Student: A cysteine sits between a proline and a phenylalanine in the loops near the start of our target, a bacterial serine acetyltransferase.

The target sequence is: MNKGSFVGLNSEIKGVPCFPHGVQGIFISNSAVIGKDAVIFQHVTIGSNTLPDSKHPGSPVIGDHVYIGAGAKIIGGITIGDYCRIGANAVVYEDMPPHSVAVCASTRIVQKANLDNTYRTTLGGKGYYFQDGKLHPGTPPEKE

The starting minibinder, 63 residues long, is: QIFSKELLSGLQFALYLFRKVLRRIKKGDNSPKVKKQLKMVKKLFKEVAKQMKEEYKEYKKRQ

In silico complex, binder last:
Amino acid sequence: MNKGSFVGLNSEIKGVPCFPHGVQGIFISNSAVIGKDAVIFQHVTIGSNTLPDSKHPGSPVIGDHVYIGAGAKIIGGITIGDYCRIGANAVVYEDMPPHSVAVCASTRIVQKANLDNTYRTTLGGKGYYFQDGKLHPGTPPEKE
Amino acid sequence: QIFSKELLSGLQFALYLFRKVLRRIKKGDNSPKVKKQLKMVKKLFKEVAKQMKEEYKEYKKRQ
Repeated sequence: MNKGSFVGLNSEIKGVPCFPHGVQGIFISNSAVIGKDAVIFQHVTIGSNTLPDSKHPGSPVIGDHVYIGAGAKIIGGITIGDYCRIGANAVVYEDMPPHSVAVCASTRIVQKANLDNTYRTTLGGKGYYFQDGKLHPGTPPEKE
Repeated sequence: QIFSKELLSGLQFALYLFRKVLRRIKKGDNSPKVKKQLKMVKKLFKEVAKQMKEEYKEYKKRQ
């Protein structure tokens, strides 16, 4: 269907999940289990861990009524209990008891006085920089 | 709009799995595993159909 989506046929899906933003970027590995009444936002990965020396090899077993925020990654042979909430972009690789919340750590914000965010690239072996909505040949002018 | 985007996405999901099962059957796979997979897909379609009926009822109430 969509190049960025995959659902393993050997997964056990116990009911049709709710996909609030469609199936874009959703990856569900083989052997995953997804309980009833799951809510799965876009770009969620429910992935296996194939490394034999890992702590939790295998595929996730996800209980009933689990809410999975956009971009979350649930990886390995772990169990996610019923009624868990997984925040956007959270990476879960340990078991979650029922009725638990997993969220990312807070973003660290560091203020810097002089940042150069000018995108630079090459085309035909020559340098270019992006400014004013277009690529310019050469190097960017110095900032004031 | 008669049917929610959530219902249509659920249908798309069930159709995706059905196509994968059909591909296995087309290659001659008639194993118990494929039969189990088809049973799962059938159940998912039953759920979609049930939800379609409910959303259509709600649409008619709003007319």

Tutor: Two binder helices lie against those loops. Every structure and binding outcome here comes from computation rather than experiment. Each trial edits the parent sequence, meaning the best binder so far.

Student: Would the binder be expected to bind better or worse after E47G?

Tutor: Neither, it should be similar. Glu47, on the second helix, touches target Gly15 and Val16 and hydrogen-bonds to the Val16 backbone. Glycine makes no lasting contact, so those interactions seem dispensable here. The parent stays.

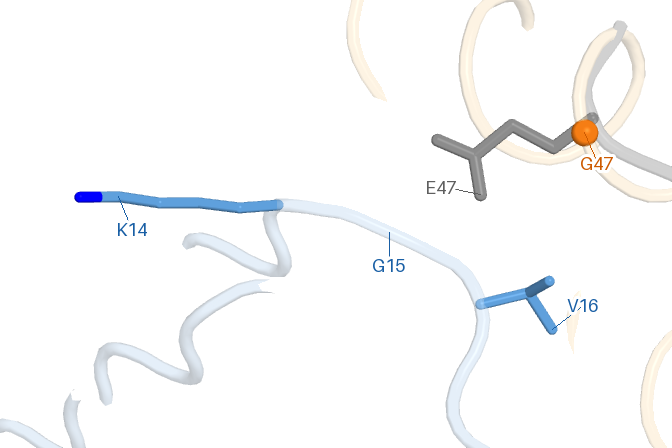
E47G near target Lys14, Gly15 and Val16, with the old side chain gray, the new one orange and the target blue. The close-ups each come from a single predicted structure, whose polar contacts are dashed; the text follows the consensus of the predictions, so the two can differ.

Student: Does K20F/V21I reduce binding?

Tutor: Yes, it is predicted to, so we drop it. On the first helix, Phe20 still touches target Leu9 but cannot replace Lys20's hydrogen bond to the target Val7 backbone. Ile21 loses valine's contact with Leu9, and binder Tyr16 also loses its bond to Val7. Either edit could be responsible.

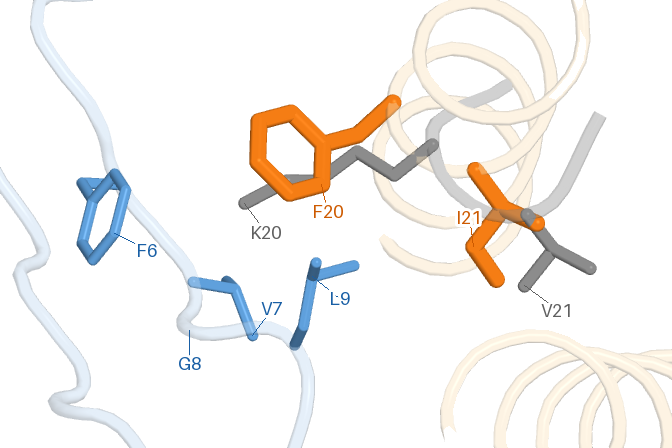
K20F/V21I beside target Val7, Gly8 and Leu9.

Student: Does Y16L give better affinity than the parent has?

Tutor: No, about equal predicted affinity, and the parent stands. Tyr16 lies against target Met1, Phe6 and Val7, whereas leucine touches Asn2. Binder Tyr16 and Lys20 both lose their bonds to the Val7 backbone, but Lys20 now rests against target Phe6 and Val7, which may compensate.

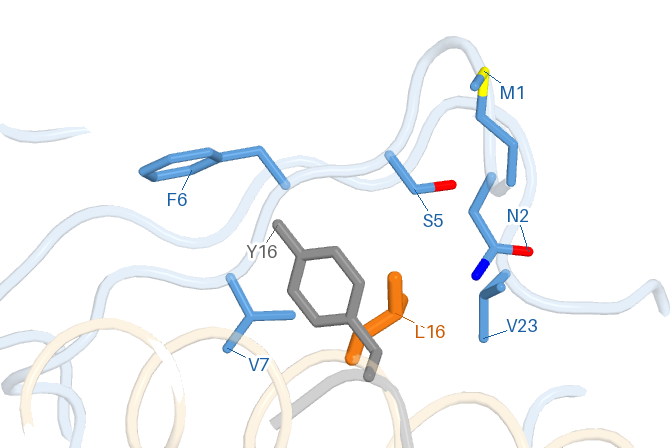
Y16L among target Met1, Asn2, Phe6 and Val7.

Student: Does the K33V/Q37R variant hold on more tightly?

Tutor: Seemingly yes, in the model, and it becomes the parent sequence. On the second helix, Lys33 only grazes target Asn10, while valine settles against Leu9 and Asn10. Gln37 hydrogen-bonds to Asn10; arginine instead bonds to the target backbone at Gly8, Leu9 and Ser11, and to the Ser11 side chain. Its guanidinium group suits a loop with exposed carbonyls, though this trial cannot divide the credit.

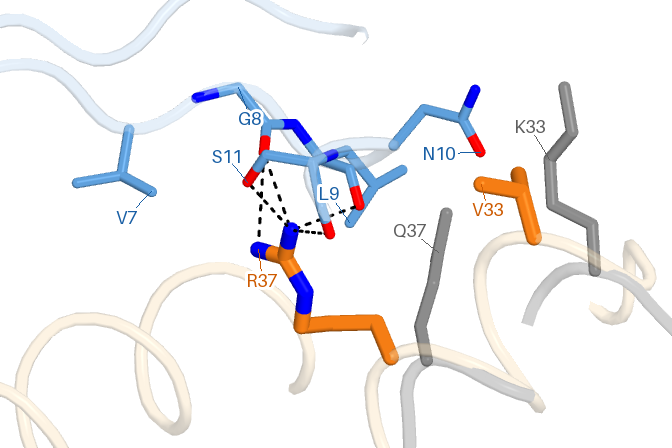
K33V/Q37R against target Gly8, Leu9, Asn10 and Ser11.

Student: If we swap in I2P, does the binder hold on any differently?

Tutor: Not really; the prediction is much as before. Position 2 sits in a loop at the binder's start, where neither residue makes steady contact with the target. We keep isoleucine.

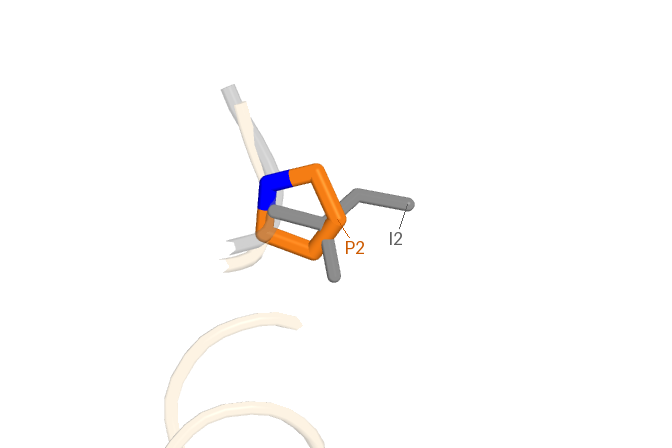
I2P, with no target residue near enough to draw.

Student: Is E6D/E47D better, worse or the same for binding?

Tutor: Worse, by prediction, so it is set aside. Aspartate keeps the charge but has less reach. Glu6, on the first helix, rests on target Cys18, which Asp6 merely brushes. Asp47 loses the bond to target Val16, and binder Lys5 loses its bond to the target Pro20 backbone. Since glycine is tolerated at 47, losing the Val16 bond alone is an unlikely explanation.

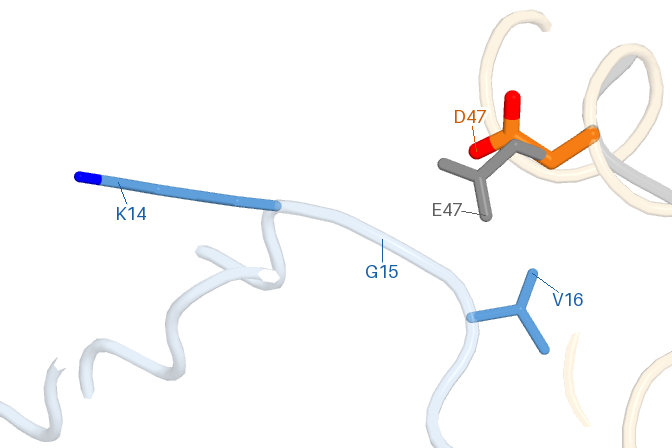
The E47D edit near target Lys14, Gly15 and Val16.

Student: Would binding be better or worse after G10R/L17M?

Tutor: Much worse, the model suggests, with no reliable placement of the binder. In the parent, which we keep, Gly10 sits just within reach of target Val16, and Leu17 lies against target Val7. Arginine may not fit where glycine does, but methionine could also contribute.

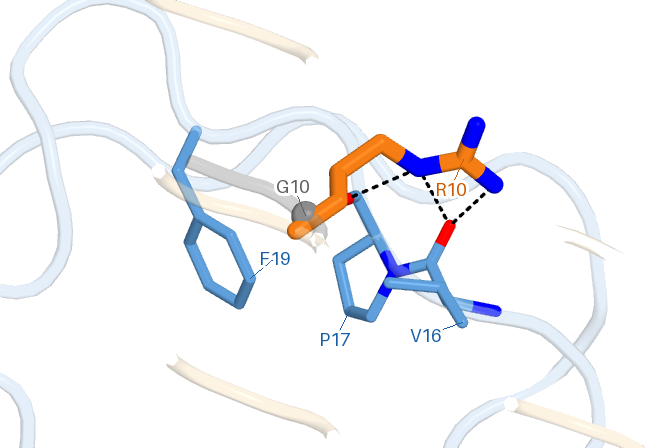
The G10R edit near target Val16, Pro17 and Phe19.

Student: Does F13H/M40F reduce binding?

Tutor: Yes, predicted binding falls sharply and no trustworthy complex emerges, so the parent stays. Phe13, on the first helix, nestles among target Val7, Ile13, Pro17, Phe19, Val23 and Ile28, a greasy pocket that probably suits polar histidine poorly. Met40, on the second, touches target Glu12 and Ile13, where a rigid ring might be a separate problem.

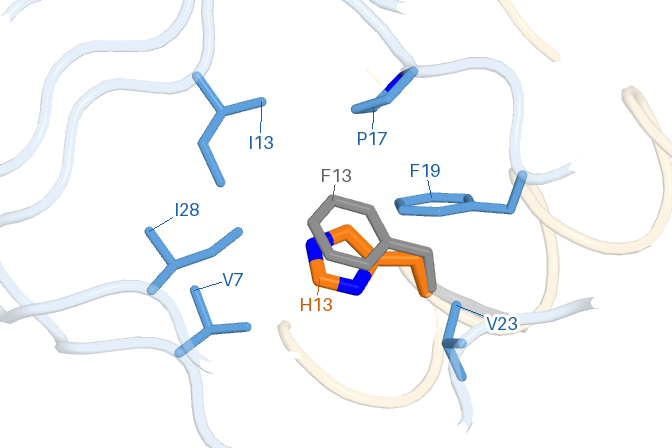
The F13H edit, with the variant overlaid on the earlier pose, among target Val7, Ile13, Pro17, Phe19, Val23 and Ile28.

Student: Does R37Y give better affinity than the parent has?

Tutor: No, far poorer predicted affinity. Tyrosine keeps the contact with target Leu9 and the bond to the Gly8 backbone, but loses arginine's bonds to Leu9 and Ser11. A hydroxyl apparently cannot replace the guanidinium's spread of donors. This single edit shows Arg37 matters, and it stays.

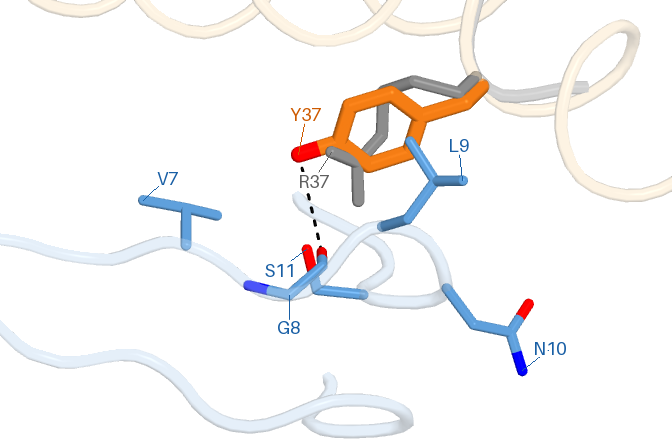
R37Y, with the old binder overlaid on the new pose, beside target Gly8, Leu9 and Ser11.

Student: Does the E6P/L44F variant hold on more tightly?

Tutor: Seemingly yes, as computed, and both edits carry forward. Pro6 keeps the contact with target Cys18. Leu44, on the second helix, covers target Gly15 and Val16, and phenylalanine extends that to Ile13. Binder Lys43 gains a bond to the target Lys14 backbone, while Lys5 loses its bond to target Pro20. The broader nonpolar cover plausibly helps, though proline may too.

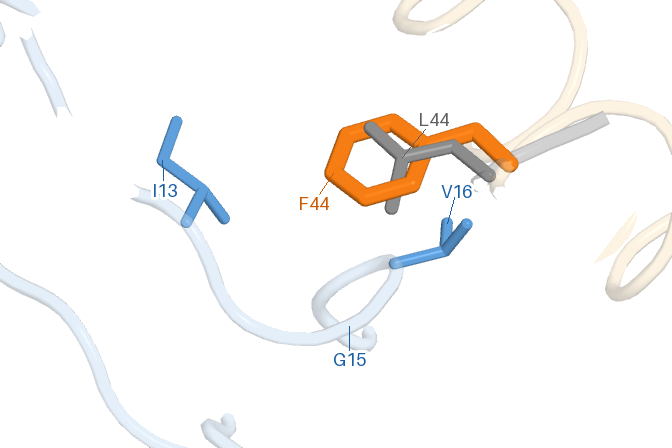
The L44F edit against target Ile13, Gly15 and Val16.

Student: If we swap in K5E/E47K, does the binder hold on any differently?

Tutor: Yes, it is predicted to lose some hold, so we leave it. Lys5 touches target His21 and Glu47 bonds to target Val16; neither replacement keeps steady contact. Binder Lys43 also loses its bond to target Lys14. A positive charge at 47 may sit badly near those lysines, but the two charge reversals cannot be separated.

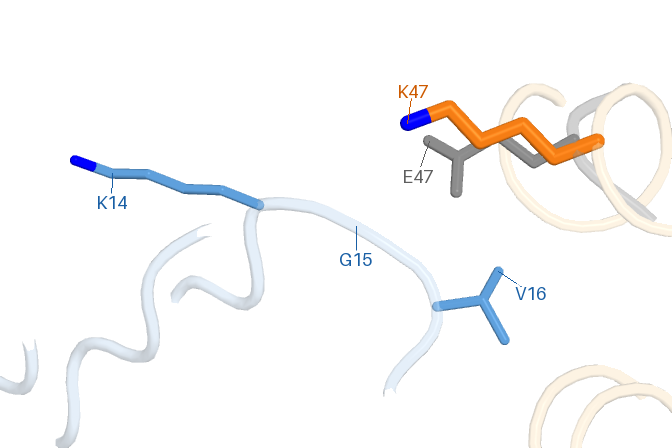
The E47K edit near target Lys14, Gly15 and Val16.

Student: Is F13R better, worse or the same?

Tutor: Far worse in the prediction, which finds no convincing pose. Arginine would put a charge where Phe13 meets target Val7, Ile13, Pro17, Phe19 and Val23. This edit comes alone and agrees with the histidine variant: the pocket appears to need a hydrophobic side chain. Phe13 stays.

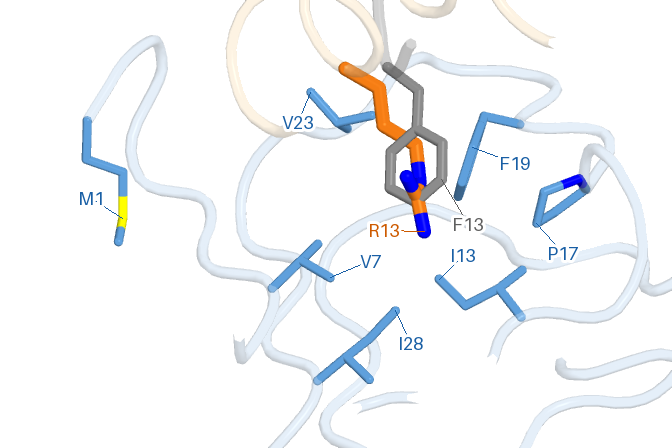
F13R among target Val7, Ile13, Pro17, Phe19 and Val23.

Student: Would binding be better or worse after P6W/M40W?

Tutor: Much worse, apparently; the model cannot place the binder with confidence, and the parent stands. Pro6 rests on target Cys18 and Met40 on target Ile13, and tryptophan may be too bulky for either spot. Both variants with a ring at 40 fare badly, but each carries another edit.

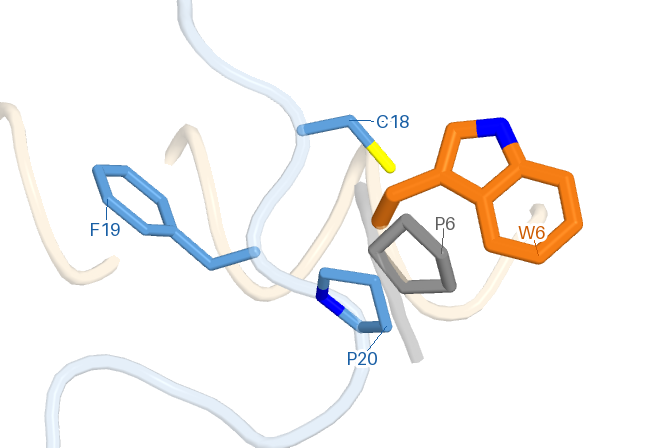
The P6W edit near target Cys18, Phe19 and Pro20.

Student: Does K20Q reduce binding?

Tutor: No, it increases predicted binding, giving a new parent sequence. By now Lys20 has no steady target contact. Glutamine restores the hydrogen bond to the target Val7 backbone and the contact with Leu9, while binder Met40 regains target Glu12. An amide seems well matched to this backbone, offering a bond that the earlier phenylalanine cannot.

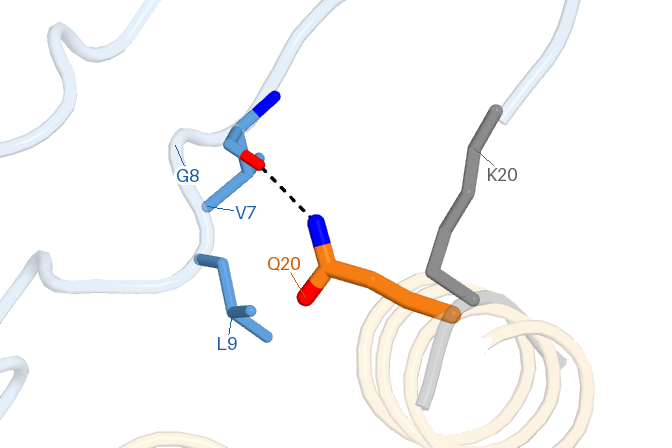
K20Q beside target Val7, Gly8 and Leu9.

Student: Does F44K give better affinity than the parent has?

Tutor: No, the computed affinity is much poorer, so Phe44 remains. Lysine still touches target Gly15 and Val16 and even adds backbone bonds to Ile13 and Gly15. But the ring's packing on Ile13 goes, as does binder Lys43's bond to target Lys14. New hydrogen bonds seemingly cannot repay the loss of nonpolar cover.

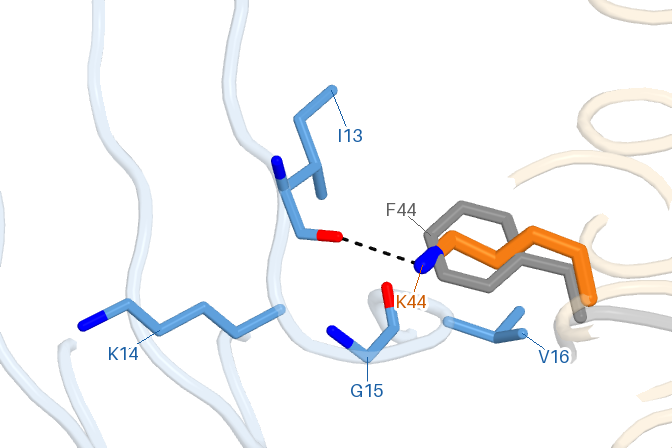
F44K against target Ile13, Lys14, Gly15 and Val16.

Student: Does the L17W/K43E variant hold on more tightly?

Tutor: Seemingly not; its predicted grip loosens greatly, with no dependable pose, and we discard it. Tryptophan may crowd target Val7, where Leu17 fits. Glutamate cannot donate a hydrogen bond as Lys43 does to the target Lys14 backbone. Either could matter.

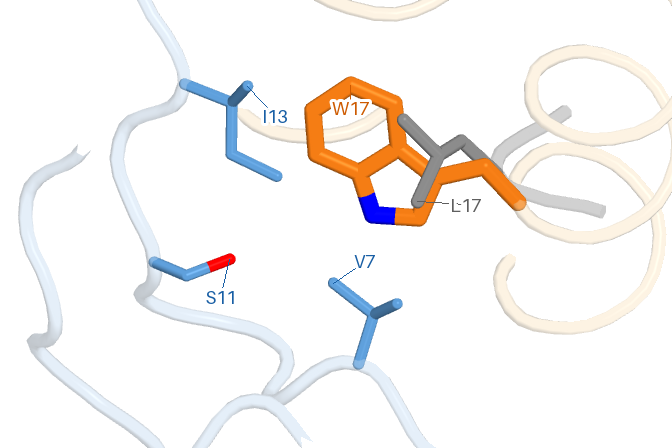
The L17W edit near target Val7, Ser11 and Ile13.

Student: If we swap in P6A/F44N, does the binder hold on any differently?

Tutor: Yes, it loses much of its modelled hold, so the parent stays. Ala6 only skims target Cys18. Asn44 keeps target Val16 but gives up Ile13 and Gly15, and binder Phe13 and Lys43 lose target Val7 and Lys14 respectively. That echoes the polar lysine at 44, though alanine may share the blame.

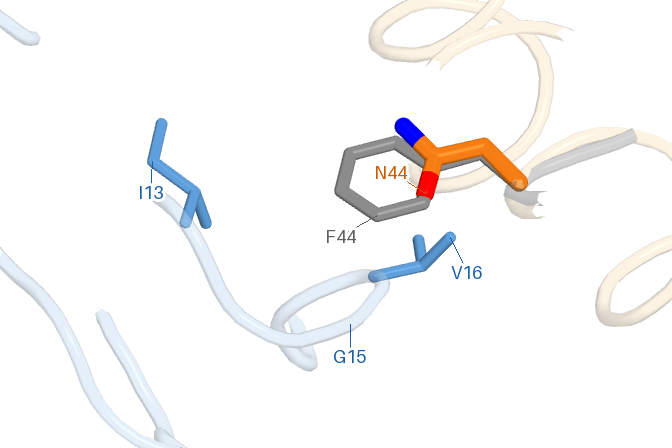
The F44N edit beside target Ile13, Gly15 and Val16.

Student: Is S9W/V33F better, worse or the same?

Tutor: Worse, as predicted, and it is not kept. Ser9, on the first helix, touches target Phe19, whereas tryptophan meets Gly22 instead. Phe33 contacts target Leu9 and Asn10 just as valine does. The extra bulk seems to bring no benefit, but the contacts don't settle which edit hurts.

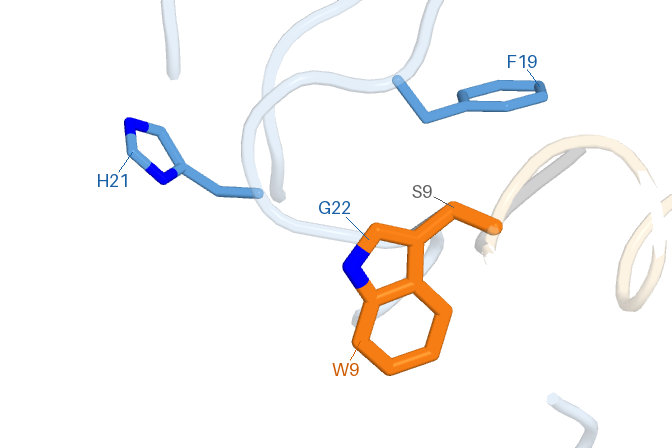
The S9W edit near target Phe19, His21 and Gly22.

Student: Which design comes out best overall?

Tutor: The one carrying E6P/K20Q/K33V/Q37R/L44F. It is predicted to bind far better than the start, with a confidently modelled interface.

Its sequence is: QIFSKPLLSGLQFALYLFRQVLRRIKKGDNSPVVKKRLKMVKKFFKEVAKQMKEEYKEYKKRQ

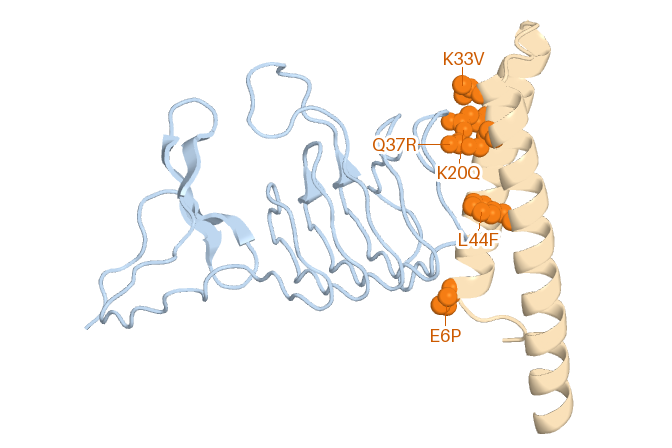
The whole final complex, with the target pale blue, the binder pale orange and side chains that differ from the start as orange spheres.

Student: So what does this target want from a binder?

Tutor: The predictions favor hydrophobic rings at binder positions 13 and 44: one in the pocket around target Val7, Pro17 and Phe19, the other over target Ile13, Gly15 and Val16. They also favor side chains that hydrogen-bond to exposed loop backbone, with Arg37 reaching target Gly8, Leu9 and Ser11, and Gln20 reaching target Val7. Binder Pro6, Val33 and Lys43 make supporting contacts, though their individual worth is untested. Positions 2, 16 and 47 each tolerate the one edit tried alone there.

The predictions argue against polar or charged residues at binder positions 13 and 44, and against tyrosine at 37. More tentatively, since those edits come in pairs, they argue against added bulk at 6, 9, 10, 17 and 40.